# Designing a nanobody against a PqqD family protein

The target is a bacterial protein of the PqqD family.

Target sequence: MARPPANLLERVPRPRVEHFIQPETGRVTLKVPRFENRLLRRLFGWLNRSPTVDFRLDEIGSFVWLRMDGARTVGRISEETRAHFGQRVEPAYERVGLFCRNLLRDGLIRLDGSEPAR

Starting nanobody: QVQLVESGGGLVQAGGSLRLSCTASGRTSSIVFMAWFRQAPGKERDRVSAISIGSGGAWYHDSVKGRFTISRDNAKNTVYLQMNSLKPEDTAVYYCAADVNSINVFSDDYDYWGQGTQVTVSS

This is the structural model for those sequences.
Amino acid sequence: MARPPANLLERVPRPRVEHFIQPETGRVTLKVPRFENRLLRRLFGWLNRSPTVDFRLDEIGSFVWLRMDGARTVGRISEETRAHFGQRVEPAYERVGLFCRNLLRDGLIRLDGSEPAR
Amino acid sequence: QVQLVESGGGLVQAGGSLRLSCTASGRTSSIVFMAWFRQAPGKERDRVSAISIGSGGAWYHDSVKGRFTISRDNAKNTVYLQMNSLKPEDTAVYYCAADVNSINVFSDDYDYWGQGTQVTVSS
Repeated sequence: MARPPANLLERVPRPRVEHFIQPETGRVTLKVPRFENRLLRRLFGWLNRSPTVDFRLDEIGSFVWLRMDGARTVGRISEETRAHFGQRVEPAYERVGLFCRNLLRDGLIRLDGSEPAR
Repeated sequence: QVQLVESGGGLVQAGGSLRLSCTASGRTSSIVFMAWFRQAPGKERDRVSAISIGSGGAWYHDSVKGRFTISRDNAKNTVYLQMNSLKPEDTAVYYCAADVNSINVFSDDYDYWGQGTQVTVSS
């Protein structure tokens, strides 16, 4: 089975945004900034508009997000996700890897020694 | 916005081979995973194989491992399922499915489905 590049699997993700957990479902909702530009975020705050939007993760995405703790590698997270969900997440390394790359691209996580794209 | 069309099904004797094709059209650049499922009469739909469009990484259900091969041709927006050493228990309607890129790439169900193609393996 082909896997994401080995260097991604060895990286350690951690959150850069706040989240909350919906009590009834256990699902994670991310507080996503409306703007990457700091001046635009300040403008929205000045105009008394919310600086973030809510982005709801599904069951599997919530499980993965909560393991982005600054200690687990992407590879370890992928194995834990496969162990928990089985075939539903296959190909597991590729899906977790893509999830991580999407979050990194959007500035929602950082990787060990990395900064999010601007 | 994505359409999937399967082809290549038919009647084949046990031990034979078939190659299924699934061609995607529409907003195909958003597709990140494609998969084959199958459903025999009176049974639940089973996962058969899946492939990452970006990396080519593949997964196979244990019941088909070593006999079936999933592959992609990104230039043609097509995935294939090469089915060798076919058995009567492989008889089913085979469905192509696709996931598109979003933050929630882990959907339990794939976003888009084809109409299915019948594969019948006679003894």

The site spans the target's Phe55 to Val64 and Gln87 to Asn102, mostly helical surface with adjoining strand and loops. Numbering runs sequentially along each chain, without an antibody scheme. Nothing here is measured: all structures and outcomes are computed predictions.

## The CDR2 edge

Is it correct to say that Ala50Lys + Gly57Pro outperforms the starting design?

Result: Incorrect; it is predicted to underperform badly. Both original residues only graze the target near its Pro91, and the variant finds no reliable pose. A long lysine may crowd this edge, or proline may distort the loop.

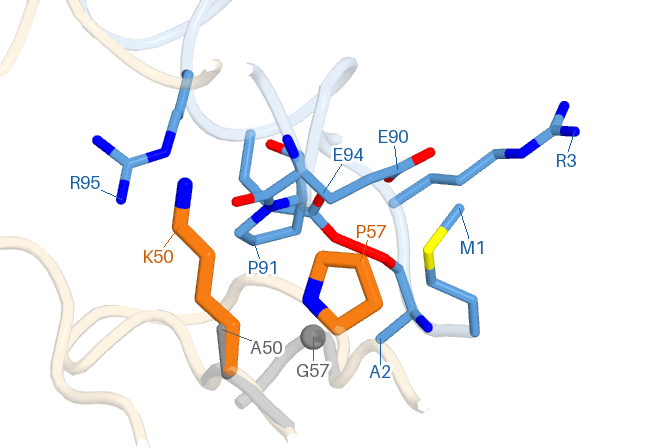
Ala50Lys + Gly57Pro overlaid on the earlier pose near target Glu90, Pro91 and Glu94, with old side chains gray, new ones orange and target residues blue. These views use one predicted model apiece and draw its polar contacts as dashes; the text counts only contacts that most of the models share.

Can Ser52Ala + Gly57Leu be regarded as beneficial?

Result: No, it is predicted to be very detrimental. The binder's Ser52 rests against target Glu94, with the binder's Gly57 alongside. No convincing complex remains, perhaps because this edge needs serine's hydroxyl or glycine's compactness.

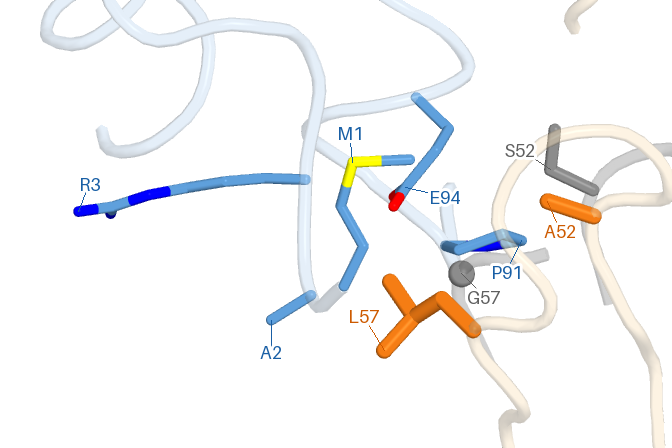
Ser52Ala + Gly57Leu near target Pro91 and Glu94.

## CDR3 and its neighbours

Would Ser52Asn + Trp59His + Phe106Trp + Asp108Ser impair recognition?

Result: Yes, predicted recognition suffers severely. The binder's Trp59 covers target Gln87, Glu90 and Pro91, while its Phe106 nestles among target Ile60, Val64 and Phe99. Shrinking one ring and enlarging the other may spoil both fits, though the uncertain pose identifies no culprit.

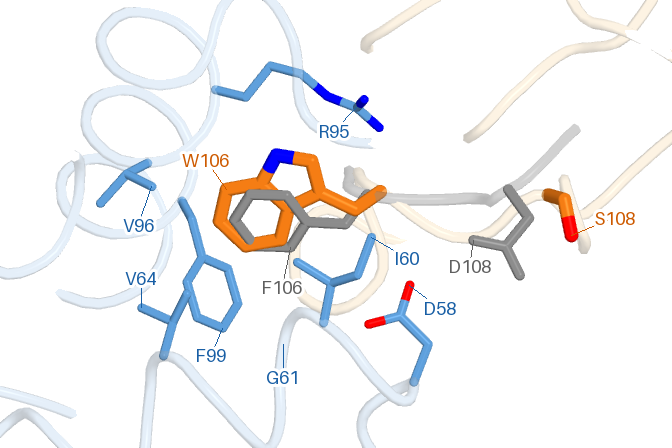
Phe106Trp + Asp108Ser with target Ile60, Val64, Arg95 and Phe99.

What follows from Ser102Pro + Asp109Glu?

Result: Decline, predicted to be steep. The binder's Ser102 backbone hydrogen-bonds to target Asn102, whereas its Asp109 has no lasting partner. Proline restricts the backbone and lacks an amide hydrogen, which might explain why no clear pose emerges.

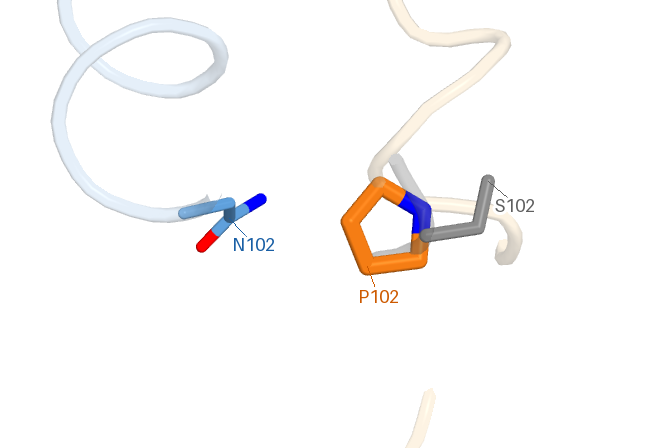
Ser102Pro beside target Asn102.

What verdict would you give Phe33Arg + Asn101Ser + Ile103Asn + Asn104Arg?

Result: Unfavourable; predicted binding drops sharply. The binder's Phe33 lies against target Pro91, Glu94, Arg95 and Leu98, its Ile103 against Phe55 and Phe99, and its Asn104 bonds to the target backbone at Arg56 and Asp58. Making greasy contacts polar plausibly helps unsettle the complex.

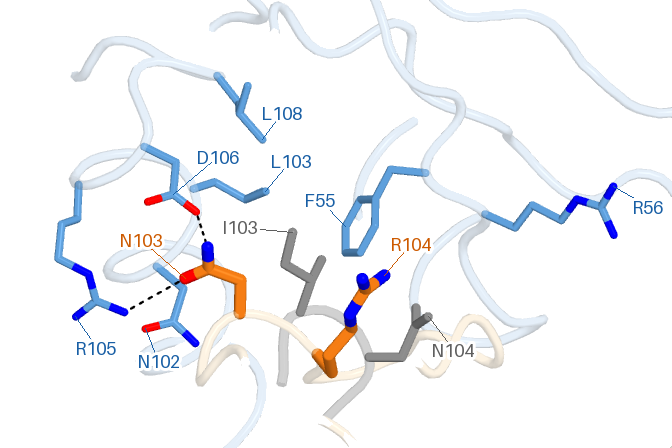
Ile103Asn + Asn104Arg near target Phe55, Arg56 and Asn102.

True or false: would Asn101Arg + Ile103Val + Phe106Ile + Asp108Ser boost affinity?

Result: True, predicted affinity rises, and this becomes the running best. The binder's Ser108 trades a salt bridge with target Arg88 for hydrogen bonds to that residue's backbone, and removes a negative charge near target Glu59. The binder's Ile106 keeps much of the hydrophobic packing and adds a backbone hydrogen bond to target Arg95.

There are apparent costs: the binder's Val103 retains target Phe55 but loses Phe99, and its Arg101 gives up a bond to target Asn102 and approaches the like-charged target Arg105. The backbone bonds may outweigh these, but no change earns credit alone.

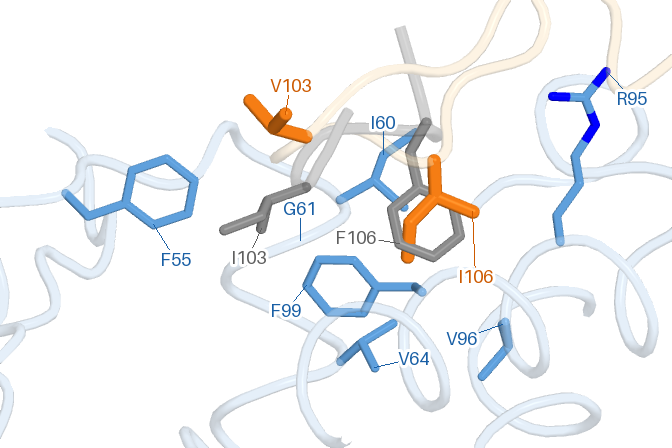
Ile103Val + Phe106Ile with target Phe55, Ile60, Val64 and Phe99.

Is it correct to say that Ala58Gly + Ser102Arg outperforms the running best?

Result: Incorrect; predicted performance is on par, so neither change is kept. Before and after, binder positions 58 and 102 merely brush target Glu94 and Asn102, respectively. New backbone bonds to target Asp58 appear elsewhere without evident benefit.

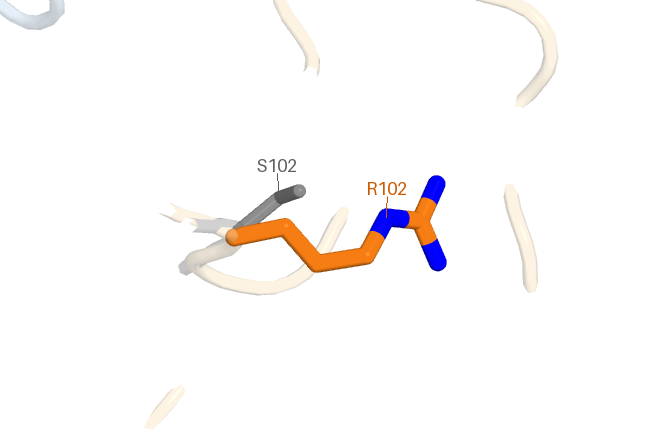
Ser102Arg, with no target residue close enough to draw.

## Around the target's Arg88 and Arg95

Can Phe33Ile + Ser107Asp be regarded as beneficial?

Result: No, the model finds it strongly detrimental and cannot place the binder reliably. Isoleucine removes the binder's flat ring beside target Pro91 and Arg95. Aspartate at binder position 107 could suit the nearby target arginines, but also brings charge toward the target's hydrophobic Ile60.

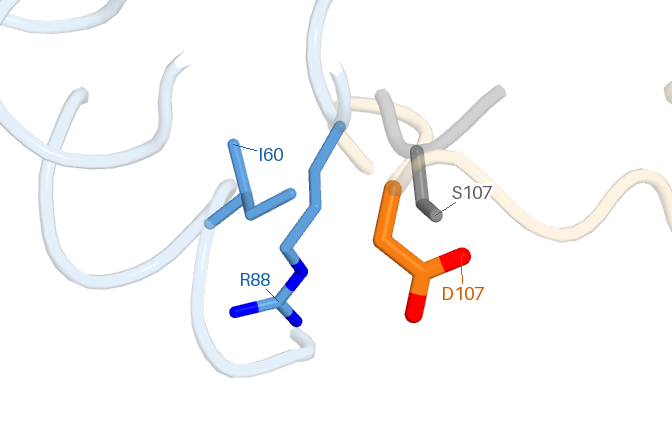
Ser107Asp near target Ile60 and Arg88.

Would Ser52Gly + Ser55Tyr + Val105Leu + Ser108Tyr impair recognition?

Result: Yes, greatly, according to the prediction. The binder's Ser52 and Ser55 border target Glu94, its Ser108 bonds to target Arg88, and its Val105 has no consistent contact at this stage. The added bulk may not fit, but no dependable pose confirms this.

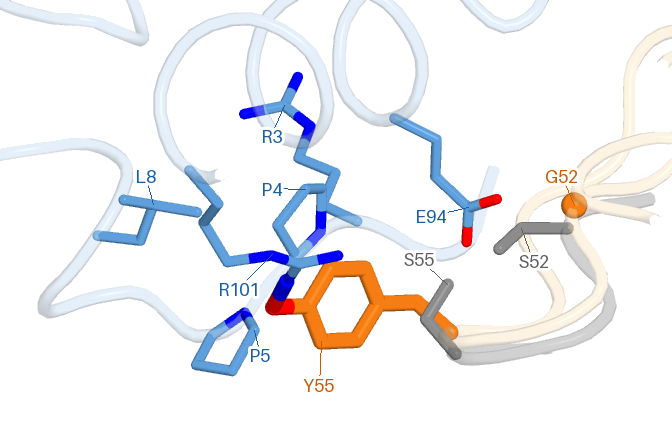
Ser52Gly + Ser55Tyr near target Arg3, Pro4 and Glu94.

What follows from Ser108Asp + Tyr110Gln?

Result: Decline, a large one in the model, leaving the pose undefined. The changes replace the binder's serine bonded to target Arg88 and its tyrosine bonded to target Arg95. The starting design accommodates Asp108, so any penalty from that acid presumably depends on its surroundings.

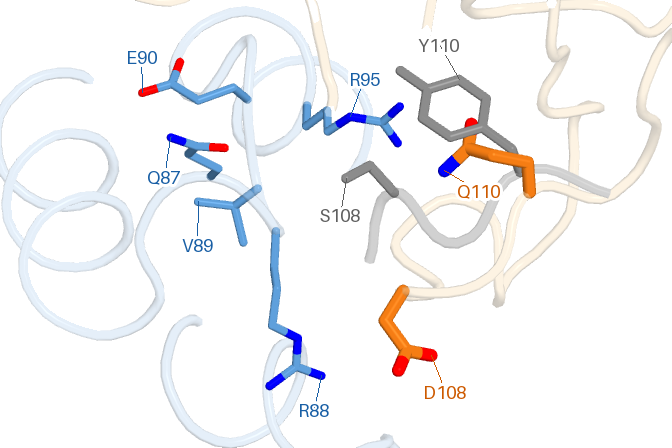
Ser108Asp + Tyr110Gln overlaid on the earlier pose near target Arg88, Glu90 and Arg95.

What verdict would you give Ser107Trp + Ser108Glu?

Result: Unfavourable; computed binding falls far, with no settled arrangement. Tryptophan may crowd the space where the binder's Ser107 skims target Ile60, Arg88 and Arg95. Glutamate loses the serine hydroxyl and might be repelled by target Glu90.

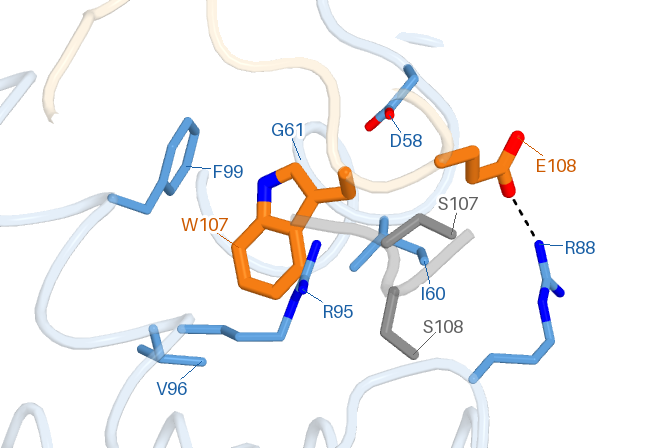
Ser107Trp + Ser108Glu with target Asp58, Ile60, Arg88 and Arg95.

True or false: would Ser108Met + Tyr110Gly boost affinity?

Result: True, predicted affinity goes up, and both changes enter the running best. The binder's Met108 preserves the backbone-to-backbone bond with target Arg88 and lays its flexible, uncharged side chain against target Glu90. The binder's Gly110 abandons the bond to target Arg95, which therefore seems dispensable.

The loop also appears to resettle. The binder's Val105 now packs against target Ile60 and Phe99, its Ile106 leaves Ile60, and its Arg101 no longer sits near target Arg105. Either change could drive this.

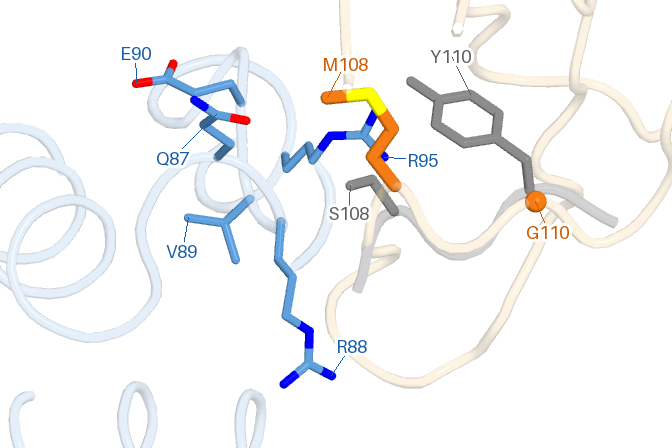
Ser108Met + Tyr110Gly with target Arg88, Glu90 and Arg95.

## The hydrophobic patch and its rim

Is it correct to say that Val105Phe + Ile106Leu outperforms the running best?

Result: Incorrect; it is expected to fare much worse. The binder's Val105 fits against target Ile60, Val64 and Phe99, while its Ile106 backbone bonds to target Arg95. Both replacements are hydrophobic, so the loss of a clear pose suggests that size or branching matters.

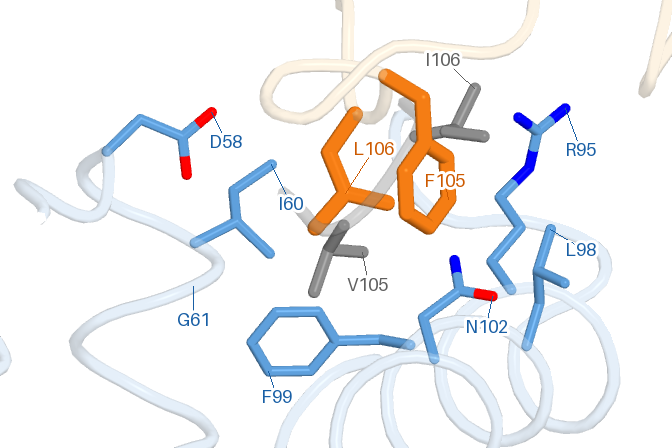
Val105Phe + Ile106Leu overlaid on the earlier pose near target Ile60, Arg95 and Phe99.

Can Phe33His + Val105Leu + Ile106Thr + Asp109Asn be regarded as beneficial?

Result: No, it is computed to be highly detrimental, with no trustworthy placement. The binder's Asp109 now forms a salt bridge with target Arg88, which neutral asparagine cannot do. Greater polarity at binder positions 33 and 106, or extra length at 105, may also contribute.

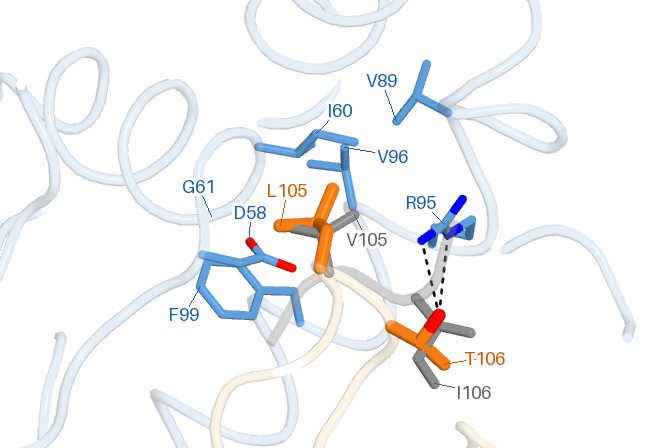
Val105Leu + Ile106Thr with target Ile60, Arg95 and Phe99.

Would Gly57Tyr + Asn104Ile + Val105Trp + Met108Tyr impair recognition?

Result: Yes, the predicted damage is severe, and the pose becomes uncertain. Isoleucine lacks the amide with which the binder's Asn104 can bond to the target's Asp58 backbone. The new rings may also crowd the target's Pro91, Phe99 and Glu90.

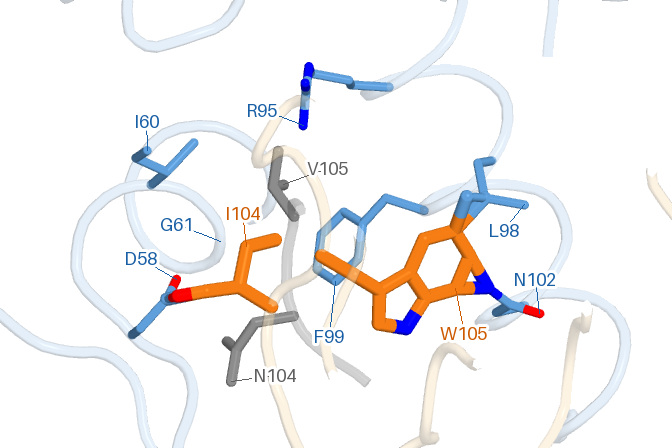
Asn104Ile + Val105Trp near target Asp58, Ile60 and Phe99.

What follows from Phe33Tyr + Asp99Glu + Ser102Arg + Val103Trp?

Result: Decline, modelled as large, with no firm pose. Ser102Arg is tolerated earlier, so suspicion falls on the other changes. They lengthen the binder's salt-bridge partner for target Arg95 and enlarge its residues facing target Pro91 and Phe55.

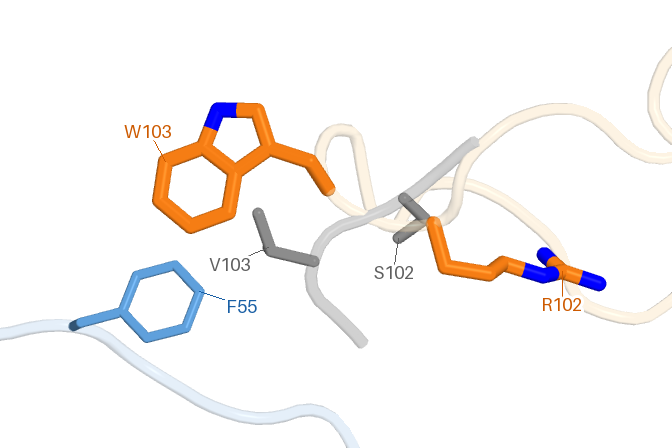
Ser102Arg + Val103Trp overlaid on the earlier pose beside target Phe55.

What verdict would you give Phe33Ile + Val103Arg + Ile106Phe + Met108Asp?

Result: Unfavourable; predicted binding falls heavily, and no credible complex forms. The binder's Phe106 and Asp108 both work in the starting design, though they may not suit the resettled loop. Losing the binder's Phe33 ring or placing a charge against target Phe55 could equally be responsible.

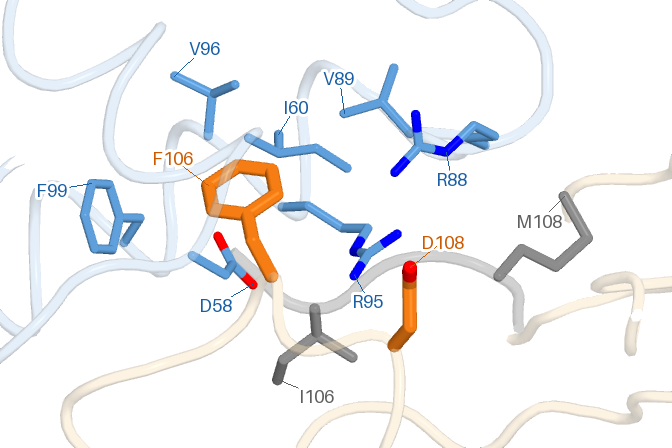
Ile106Phe + Met108Asp with target Ile60, Arg88, Arg95 and Phe99.

## What this target wants

The best design carries Asn101Arg + Ile103Val + Phe106Ile + Asp108Met + Tyr110Gly. It is predicted to bind far better than the start, with a confidently modelled interface.

Final sequence: QVQLVESGGGLVQAGGSLRLSCTASGRTSSIVFMAWFRQAPGKERDRVSAISIGSGGAWYHDSVKGRFTISRDNAKNTVYLQMNSLKPEDTAVYYCAADVRSVNVISMDGDYWGQGTQVTVSS

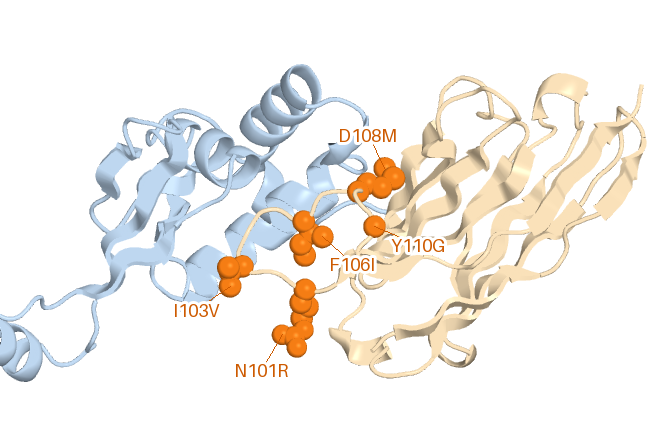
The final complex, target pale blue and binder pale orange, with side chains that differ from the start as orange spheres.

The predictions favour compact hydrophobic residues in CDR3: Val103 against target Phe55, and Val105 against target Ile60, Val64 and Phe99. They favour keeping the binder's Phe33 and Trp59 rings around target Pro91, its small Ser52 beside target Glu94, and its polar Asn104 at the target's Asp58 backbone.

The target's arginines take both charge and backbone partners. Target Arg95 pairs with the binder's Asp99 and the backbone of its Ile106 and Ser107. Target Arg88 pairs with the binder's Asp109 and the backbone of its uncharged Met108. Binder position 110 needs no side chain in this setting.

The predictions discourage replacing the binder's Phe33, Ser52 or Gly57, enlarging its Val105 or Ser107, and returning an acid to its position 108. Each appears only alongside other changes, so these are cautions rather than isolated effects.